The target is a bacterial type II toxin-antitoxin system RelE/ParE family toxin.

Target sequence: MRIIWSPLAVDRASEIADYIAQDKPSAAEKWIDTVFSKVEQLKSSPEIGRIVPEIKDSQFRELIYGNYRIIYRIETKQISILTIRHGKQILPINEIRLQA

Starting antibody Fv, with each chain numbered sequentially: VH: QVQLVESGGGVVRPGRSLRLSCAASGFTSDPQAMNWVRQAPGKGLEWVAYISYSGSVKYYRDSVKGRFTISRDDSKNTLYLQMNSLRTEDTAVYYCARKEHQKLETILYAFTMAVWGLGTTVTVSS VL: DIVMTQSPLSLSVTPGEPASISCRSSQSLYHKRLGNQLDWYLQKPGHSPQLLIYLADNRASGVPDRFSGSGSGTEYTLKISRVEAEDVGVYYCMQTRFHPYTFGQGTKLEIK

In silico complex, binder last:
Amino acid sequence: MRIIWSPLAVDRASEIADYIAQDKPSAAEKWIDTVFSKVEQLKSSPEIGRIVPEIKDSQFRELIYGNYRIIYRIETKQISILTIRHGKQILPINEIRLQA
Amino acid sequence: QVQLVESGGGVVRPGRSLRLSCAASGFTSDPQAMNWVRQAPGKGLEWVAYISYSGSVKYYRDSVKGRFTISRDDSKNTLYLQMNSLRTEDTAVYYCARKEHQKLETILYAFTMAVWGLGTTVTVSS
Amino acid sequence: DIVMTQSPLSLSVTPGEPASISCRSSQSLYHKRLGNQLDWYLQKPGHSPQLLIYLADNRASGVPDRFSGSGSGTEYTLKISRVEAEDVGVYYCMQTRFHPYTFGQGTKLEIK
Repeated sequence: MRIIWSPLAVDRASEIADYIAQDKPSAAEKWIDTVFSKVEQLKSSPEIGRIVPEIKDSQFRELIYGNYRIIYRIETKQISILTIRHGKQILPINEIRLQA
Repeated sequence: QVQLVESGGGVVRPGRSLRLSCAASGFTSDPQAMNWVRQAPGKGLEWVAYISYSGSVKYYRDSVKGRFTISRDDSKNTLYLQMNSLRTEDTAVYYCARKEHQKLETILYAFTMAVWGLGTTVTVSS
Repeated sequence: DIVMTQSPLSLSVTPGEPASISCRSSQSLYHKRLGNQLDWYLQKPGHSPQLLIYLADNRASGVPDRFSGSGSGTEYTLKISRVEAEDVGVYYCMQTRFHPYTFGQGTKLEIK
């Protein structure tokens, strides 16, 4: 299956990496590399992430990396990376459902 | 098409303040990371400041840190640059600029400035 | 800060002939995931800058295929295979690998 990054997910990933880089640039590079590696696993195992508990729809799943939640949607021929959020943040469910 | 229009430039004496605005129009409601870039008369381009799409991350060139503040108001689709304690070396045309939307099979952290405004002129002279 | 050095600083070209502009960075601009974080811009006389090439070798939308970028690490080249009159202006390389972002000095291209 193809992996498609939404514009929001690109912006969130860039912002988080920039935030980490203000303190330690090497940590930012490791964080980005790990996020890519986890997302690439979805090509062969789309259901490896758990169902997003706030949404309660099996199409919407998440991968966990430390305190970050990588929110994605399983579609017919692709996987859409919808956003990346810190685990303490309230998830904007309506905005996530409207993506794509 | 996204269009960017700067305003707020003018002629001021050293030590005074100006606030530049950059209004975005003709695009989707999705916010983007934004930059200010300046060009002194007869000189090359110089990056000034960056703000992330949410506003939570900001960077400044060293020569403006503590004097300039970048901010955004997404409800108005407007980027700001508050310029305090202006110096003659701040004389330039100021551009706002941003990346384009990306939908990719691989993520591109391209921090390119695909969309530029028309520029607004700031002159700081005794 | 990363110093970006362009050469030549001025270039006069007969229409239809090729042109080449080089850009050197004081540190590698290579990013493991993004590649070489070097962009090229053109500022035509009286206009705002416009993006030509991003990430060393990708043409921006609407840019003619006579423009091409190449290079890696610390050395980059912009080539114009056949210079046309509308190509007149100042060409800048810019790095986005490290804050602060920095531009080269510019290369003025003129028609003979």

Every structure and every gain, loss or tie described here is a computational estimate rather than a measurement.

Problem 1. L:R33L replaces an arginine in CDR-L1 with leucine (L: and H: mark the antibody's light and heavy chains; target residues have no prefix). The starting design, the first parent sequence, has no reliable pose, so its contacts are unknown. What happens to predicted binding?

Solution. Predicted binding is weaker. The variant also lacks a reliable pose, so contacts cannot explain the loss.

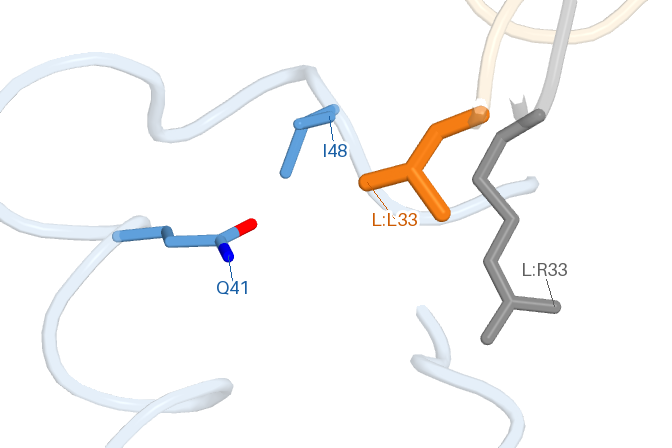
L:R33L near Q41 and I48, with the old binder laid onto the new pose, the old side chain gray, the new one orange and target residues blue. Throughout, dashed lines are the polar contacts of just the one model drawn; the text counts only contacts that most of the models share.

Problem 2. H:Y109I trades a CDR-H3 tyrosine, with no known partners, for a branched aliphatic residue. How does it fare?

Solution. The edit is computed to be unfavorable. Neither version is placed with confidence, leaving the cause open.

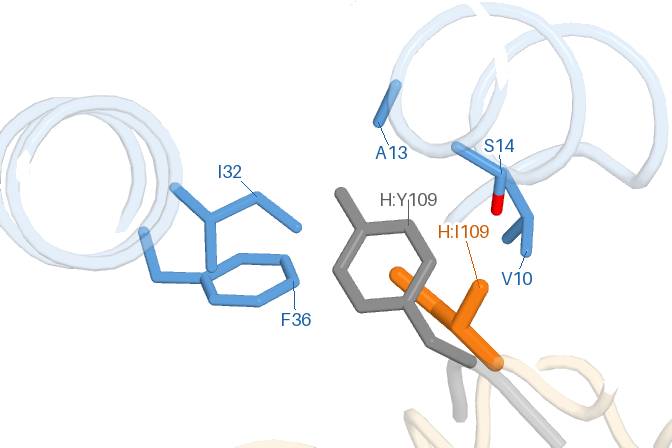
H:Y109I with target residues V10, A13, S14, I32 and F36.

Problem 3. H:S54M puts a long, nonpolar methionine in place of a CDR-H2 serine. Does predicted affinity change?

Solution. Predicted affinity is lower. The pose remains too uncertain to suggest why.

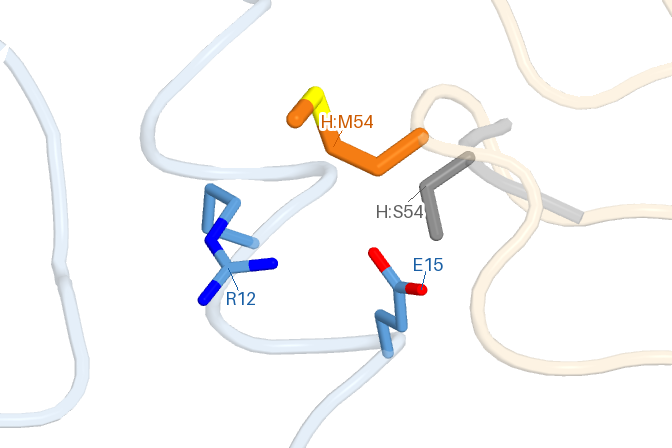
H:S54M with target residues R12 and E15.

Problem 4. H:Y50F removes the hydroxyl from a CDR-H2 tyrosine whose contacts are undetermined. What follows?

Solution. The variant is predicted to bind worse. The hydroxyl may matter, but this step offers no trustworthy contacts to show how.

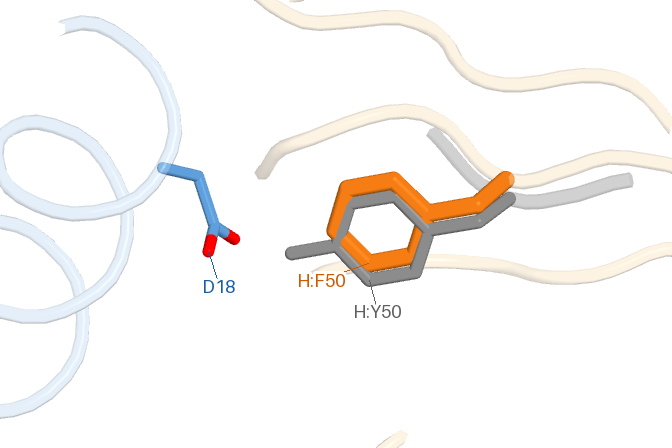
H:Y50F with target residue D18.

Problem 5. H:S54T/L:H99R adds a methyl group in CDR-H2 and swaps histidine for arginine in CDR-L3. How does the pair compare with the parent sequence?

Solution. It is predicted to bind more weakly. The complex is still unresolved, and neither edit can be blamed alone.

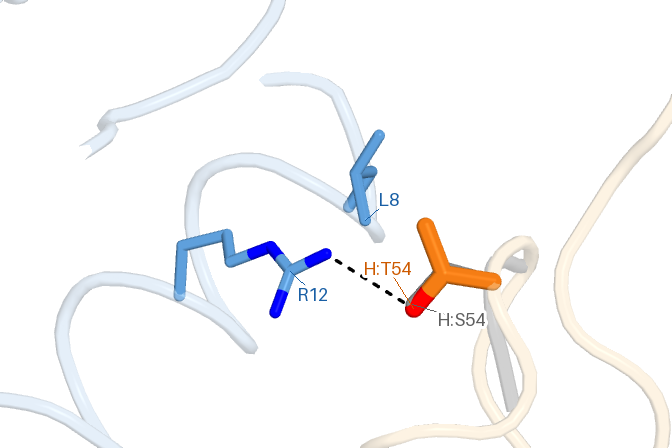
H:S54T near L8 and R12, with the old binder laid onto the new pose.

Problem 6. H:S54D replaces the same serine with a negatively charged aspartate. What is the effect?

Solution. Predicted binding is weaker, again without a dependable structure to explain it. The starting design remains the parent sequence.

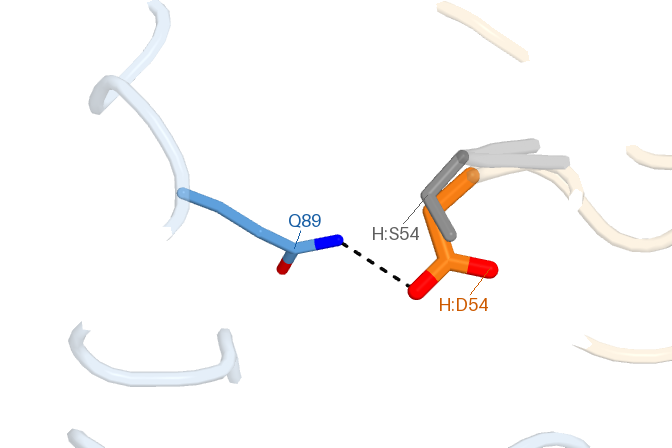
H:S54D near Q89, with the old binder laid onto the new pose.

Problem 7. H:Y53F takes the hydroxyl off another CDR-H2 tyrosine with unknown partners. What happens?

Solution. Predicted affinity is far higher, and the variant becomes the parent sequence. The antibody now adopts a confident pose, with H:F53 against L8, D11, R12 and E15. A wholly nonpolar ring probably suits the leucine and the hydrocarbon portions of the charged side chains on this helix.

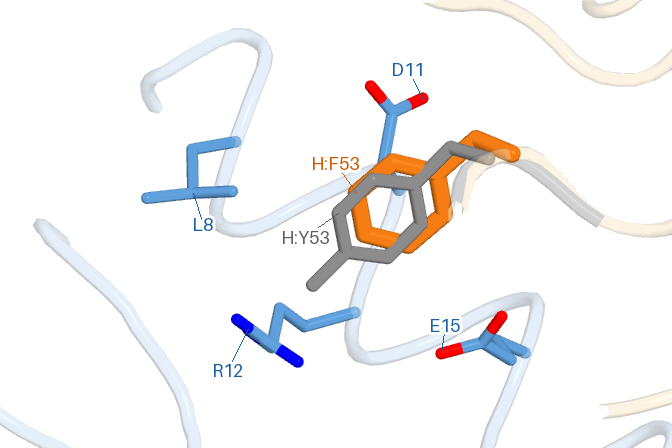
H:Y53F with target residues L8, D11, R12 and E15.

Problem 8. H:I107G/L:R33H alters CDR-H3 and CDR-L1. H:I107 rests on W5 and F36. L:R33 lies against D33 and F36, forms salt bridges with D33 and E40, and hydrogen-bonds to S37 and the D33 backbone. What do the two edits do?

Solution. The variant is predicted to bind more tightly, and both edits carry forward. H:G107 makes a backbone-to-backbone hydrogen bond with W5, while L:H33 keeps only the F36 contact. Elsewhere, H:Y59 gains contact with D18 and H:Y109 with S6. Glycine may let the loop approach the target's strand, though neither edit is tested alone.

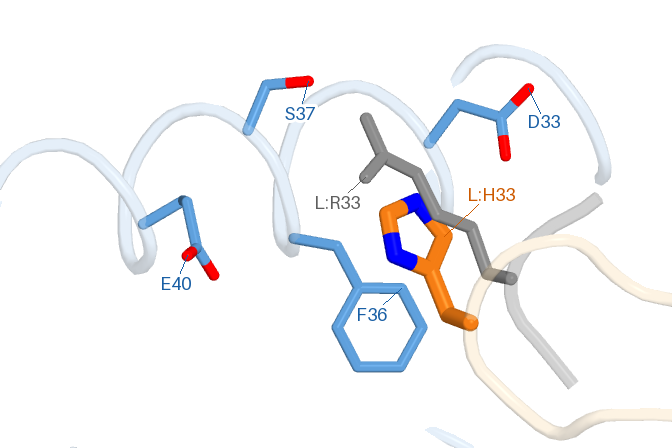
L:R33H with target residues D33, F36, S37 and E40.

Problem 9. In CDR-H2, the H:K58 backbone hydrogen-bonds to Q22. In CDR-H3, H:H101 sits against P7 and D11 and hydrogen-bonds to D11. How does H:K58Q/H:H101V fare?

Solution. Predicted binding is much weaker, and the pose becomes unreliable. Glutamine could keep a backbone bond, whereas valine cannot replace histidine's polar contact. H:H101V is thus the likelier cause, although the edits are not separated.

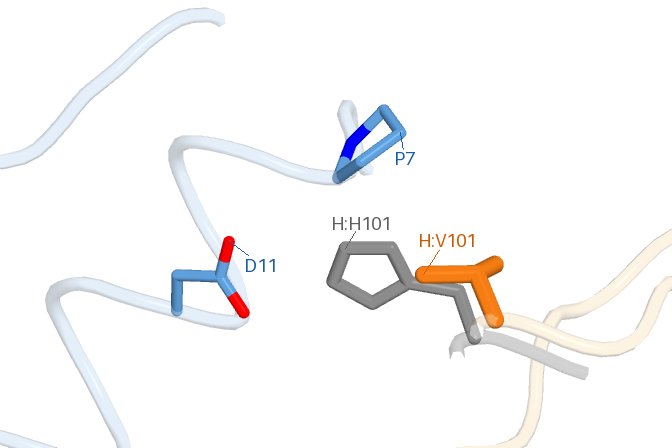
H:H101V near P7 and D11, with the variant laid onto the earlier design's pose.

Problem 10. L:K32R keeps the positive charge of a CDR-L1 lysine that leans on D33. Does the exchange matter?

Solution. It is computed to be unfavorable. Arginine only grazes D33 and S37, suggesting that its broader tip fits less well.

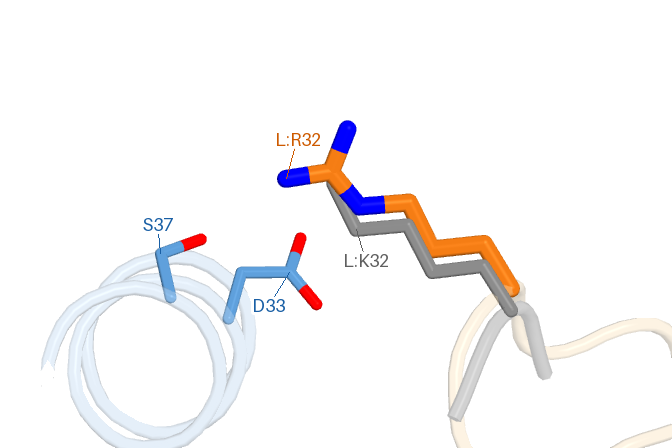
L:K32R with target residues D33 and S37.

Problem 11. H:Y109T/L:H99N shrinks two side chains. H:Y109 covers S6, P7 and V10, and L:H99 hydrogen-bonds to D18. What is the result?

Solution. The pair is predicted to bind worse. Threonine retains only V10, and asparagine scarcely reaches D18. Either loss could be responsible.

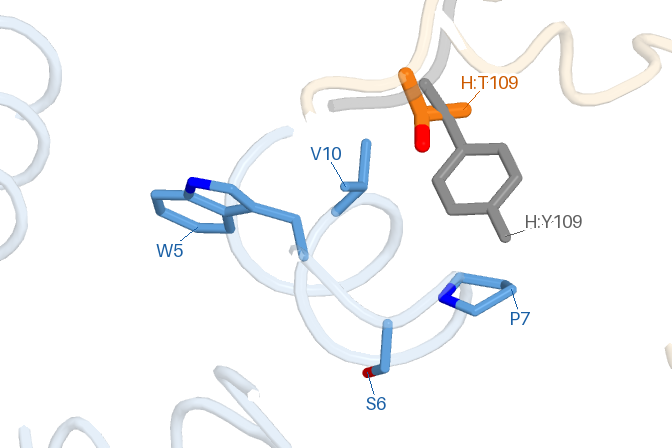
H:Y109T with target residues W5, S6, P7 and V10.

Problem 12. H:F53Y restores the hydroxyl to the CDR-H2 ring that contacts L8, D11, R12 and E15. What does it do in the current parent sequence?

Solution. Predicted affinity is lower. Tyrosine gains a hydrogen bond to R12 but loses L8. The nonpolar contact appears to be worth more than the added bond, in keeping with step 7.

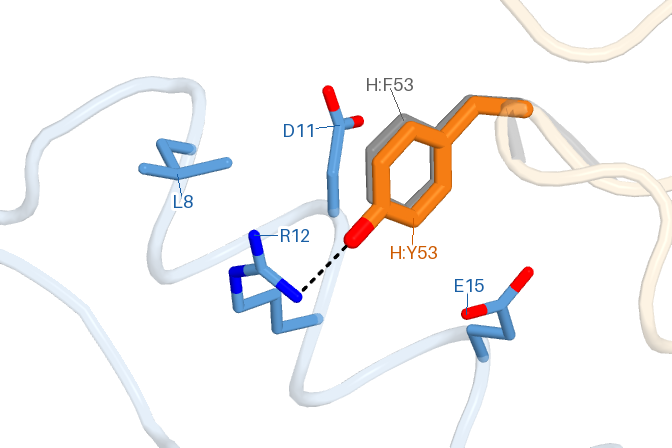
H:F53Y with target residues L8, D11, R12 and E15.

Problem 13. L:H99V substitutes valine for the CDR-L3 histidine that hydrogen-bonds to D18. How does the design respond?

Solution. It is predicted to bind far more weakly and can no longer be placed confidently. Valine's side chain cannot form hydrogen bonds, so this single edit points to the D18 bond as an important anchor.

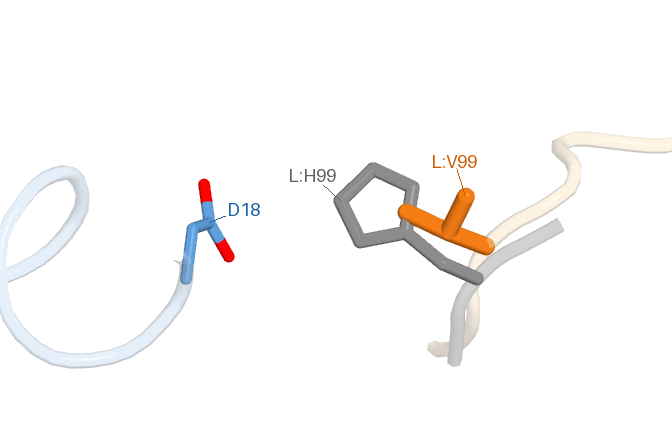
L:H99V with target residue D18.

Problem 14. H:F111L exchanges a CDR-H3 phenylalanine touching V10, D11 and S14 for leucine. What happens?

Solution. Predicted binding is stronger, and the edit joins the parent sequence. Leucine touches only V10, but H:H101 gains a hydrogen bond to the P7 backbone and L:L34 now meets F36. The smaller side chain may let the surrounding loops settle closer.

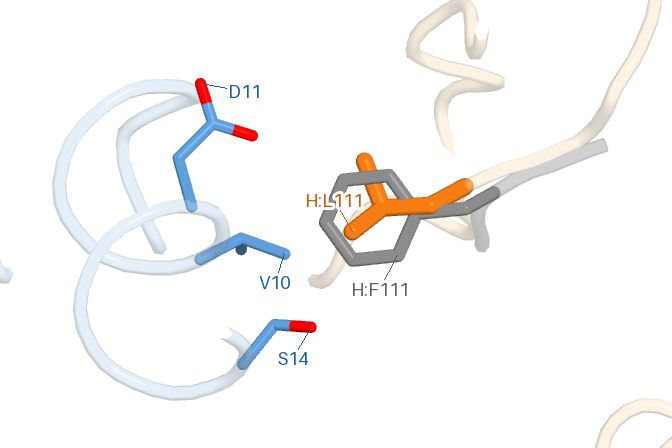
H:F111L with target residues V10, D11 and S14.

Problem 15. L:H33D puts aspartate in place of the CDR-L1 histidine, which now hydrogen-bonds to D33 and rests against D33 and F36. What is the effect?

Solution. Predicted affinity is essentially unchanged, and the parent sequence stays. Aspartate keeps the F36 contact but loses the hydrogen bond and brings a like charge near D33. A regained contact between L:K32 and D33 may offset that cost.

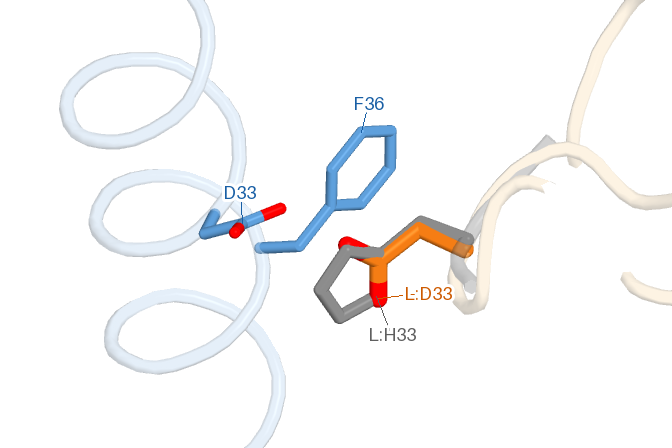
L:H33D with target residues D33 and F36.

The best design in the series carries H:Y53F/H:I107G/H:F111L/L:R33H. It has a confidently modelled interface and is predicted to bind far better than the starting design.

Final sequence: VH: QVQLVESGGGVVRPGRSLRLSCAASGFTSDPQAMNWVRQAPGKGLEWVAYISFSGSVKYYRDSVKGRFTISRDDSKNTLYLQMNSLRTEDTAVYYCARKEHQKLETGLYALTMAVWGLGTTVTVSS VL: DIVMTQSPLSLSVTPGEPASISCRSSQSLYHKHLGNQLDWYLQKPGHSPQLLIYLADNRASGVPDRFSGSGSGTEYTLKISRVEAEDVGVYYCMQTRFHPYTFGQGTKLEIK

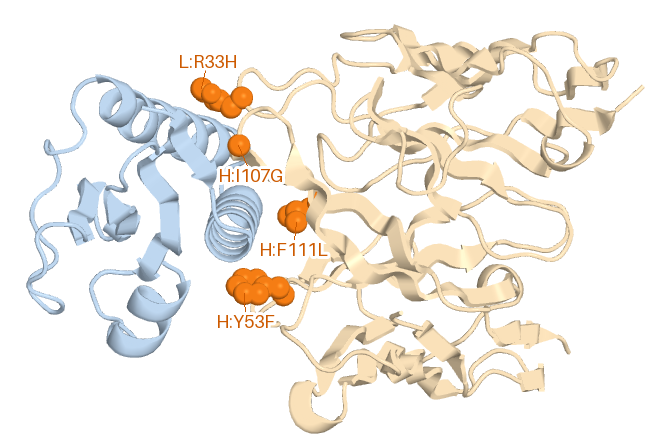
The final complex, with the target pale blue, the binder pale orange and side chains that differ from the start as orange spheres.

The predictions favor a binder that combines nonpolar packing with hydrogen bonds along the target helix from P7 to Q22. Phenylalanine suits H:53, where it reaches L8, and leucine is preferred to phenylalanine at H:111, beside V10. The helix's acidic residues take polar partners: H:Q32 and H:H101 for D11, H:S52, H:S54 and H:S56 for E15, and H:Y50 and L:H99 for D18.

Near the W5 strand, the models favor tyrosine at H:109, and glycine at H:107 when paired with histidine at L:33 on the neighboring patch. There, H:L108, L:H33 and L:L34 cover F36, while L:K32 and L:R97 form salt bridges with D33 and E29, respectively. L:33 also tolerates aspartate.

The predictions argue most strongly against valine at L:99 and, less certainly, at H:101. They also disfavor tyrosine at H:53, arginine at L:32 and the smaller residues tried at H:109. Keeping H:Y50 and H:S54 is favored too, though that evidence comes from designs with uncertain poses.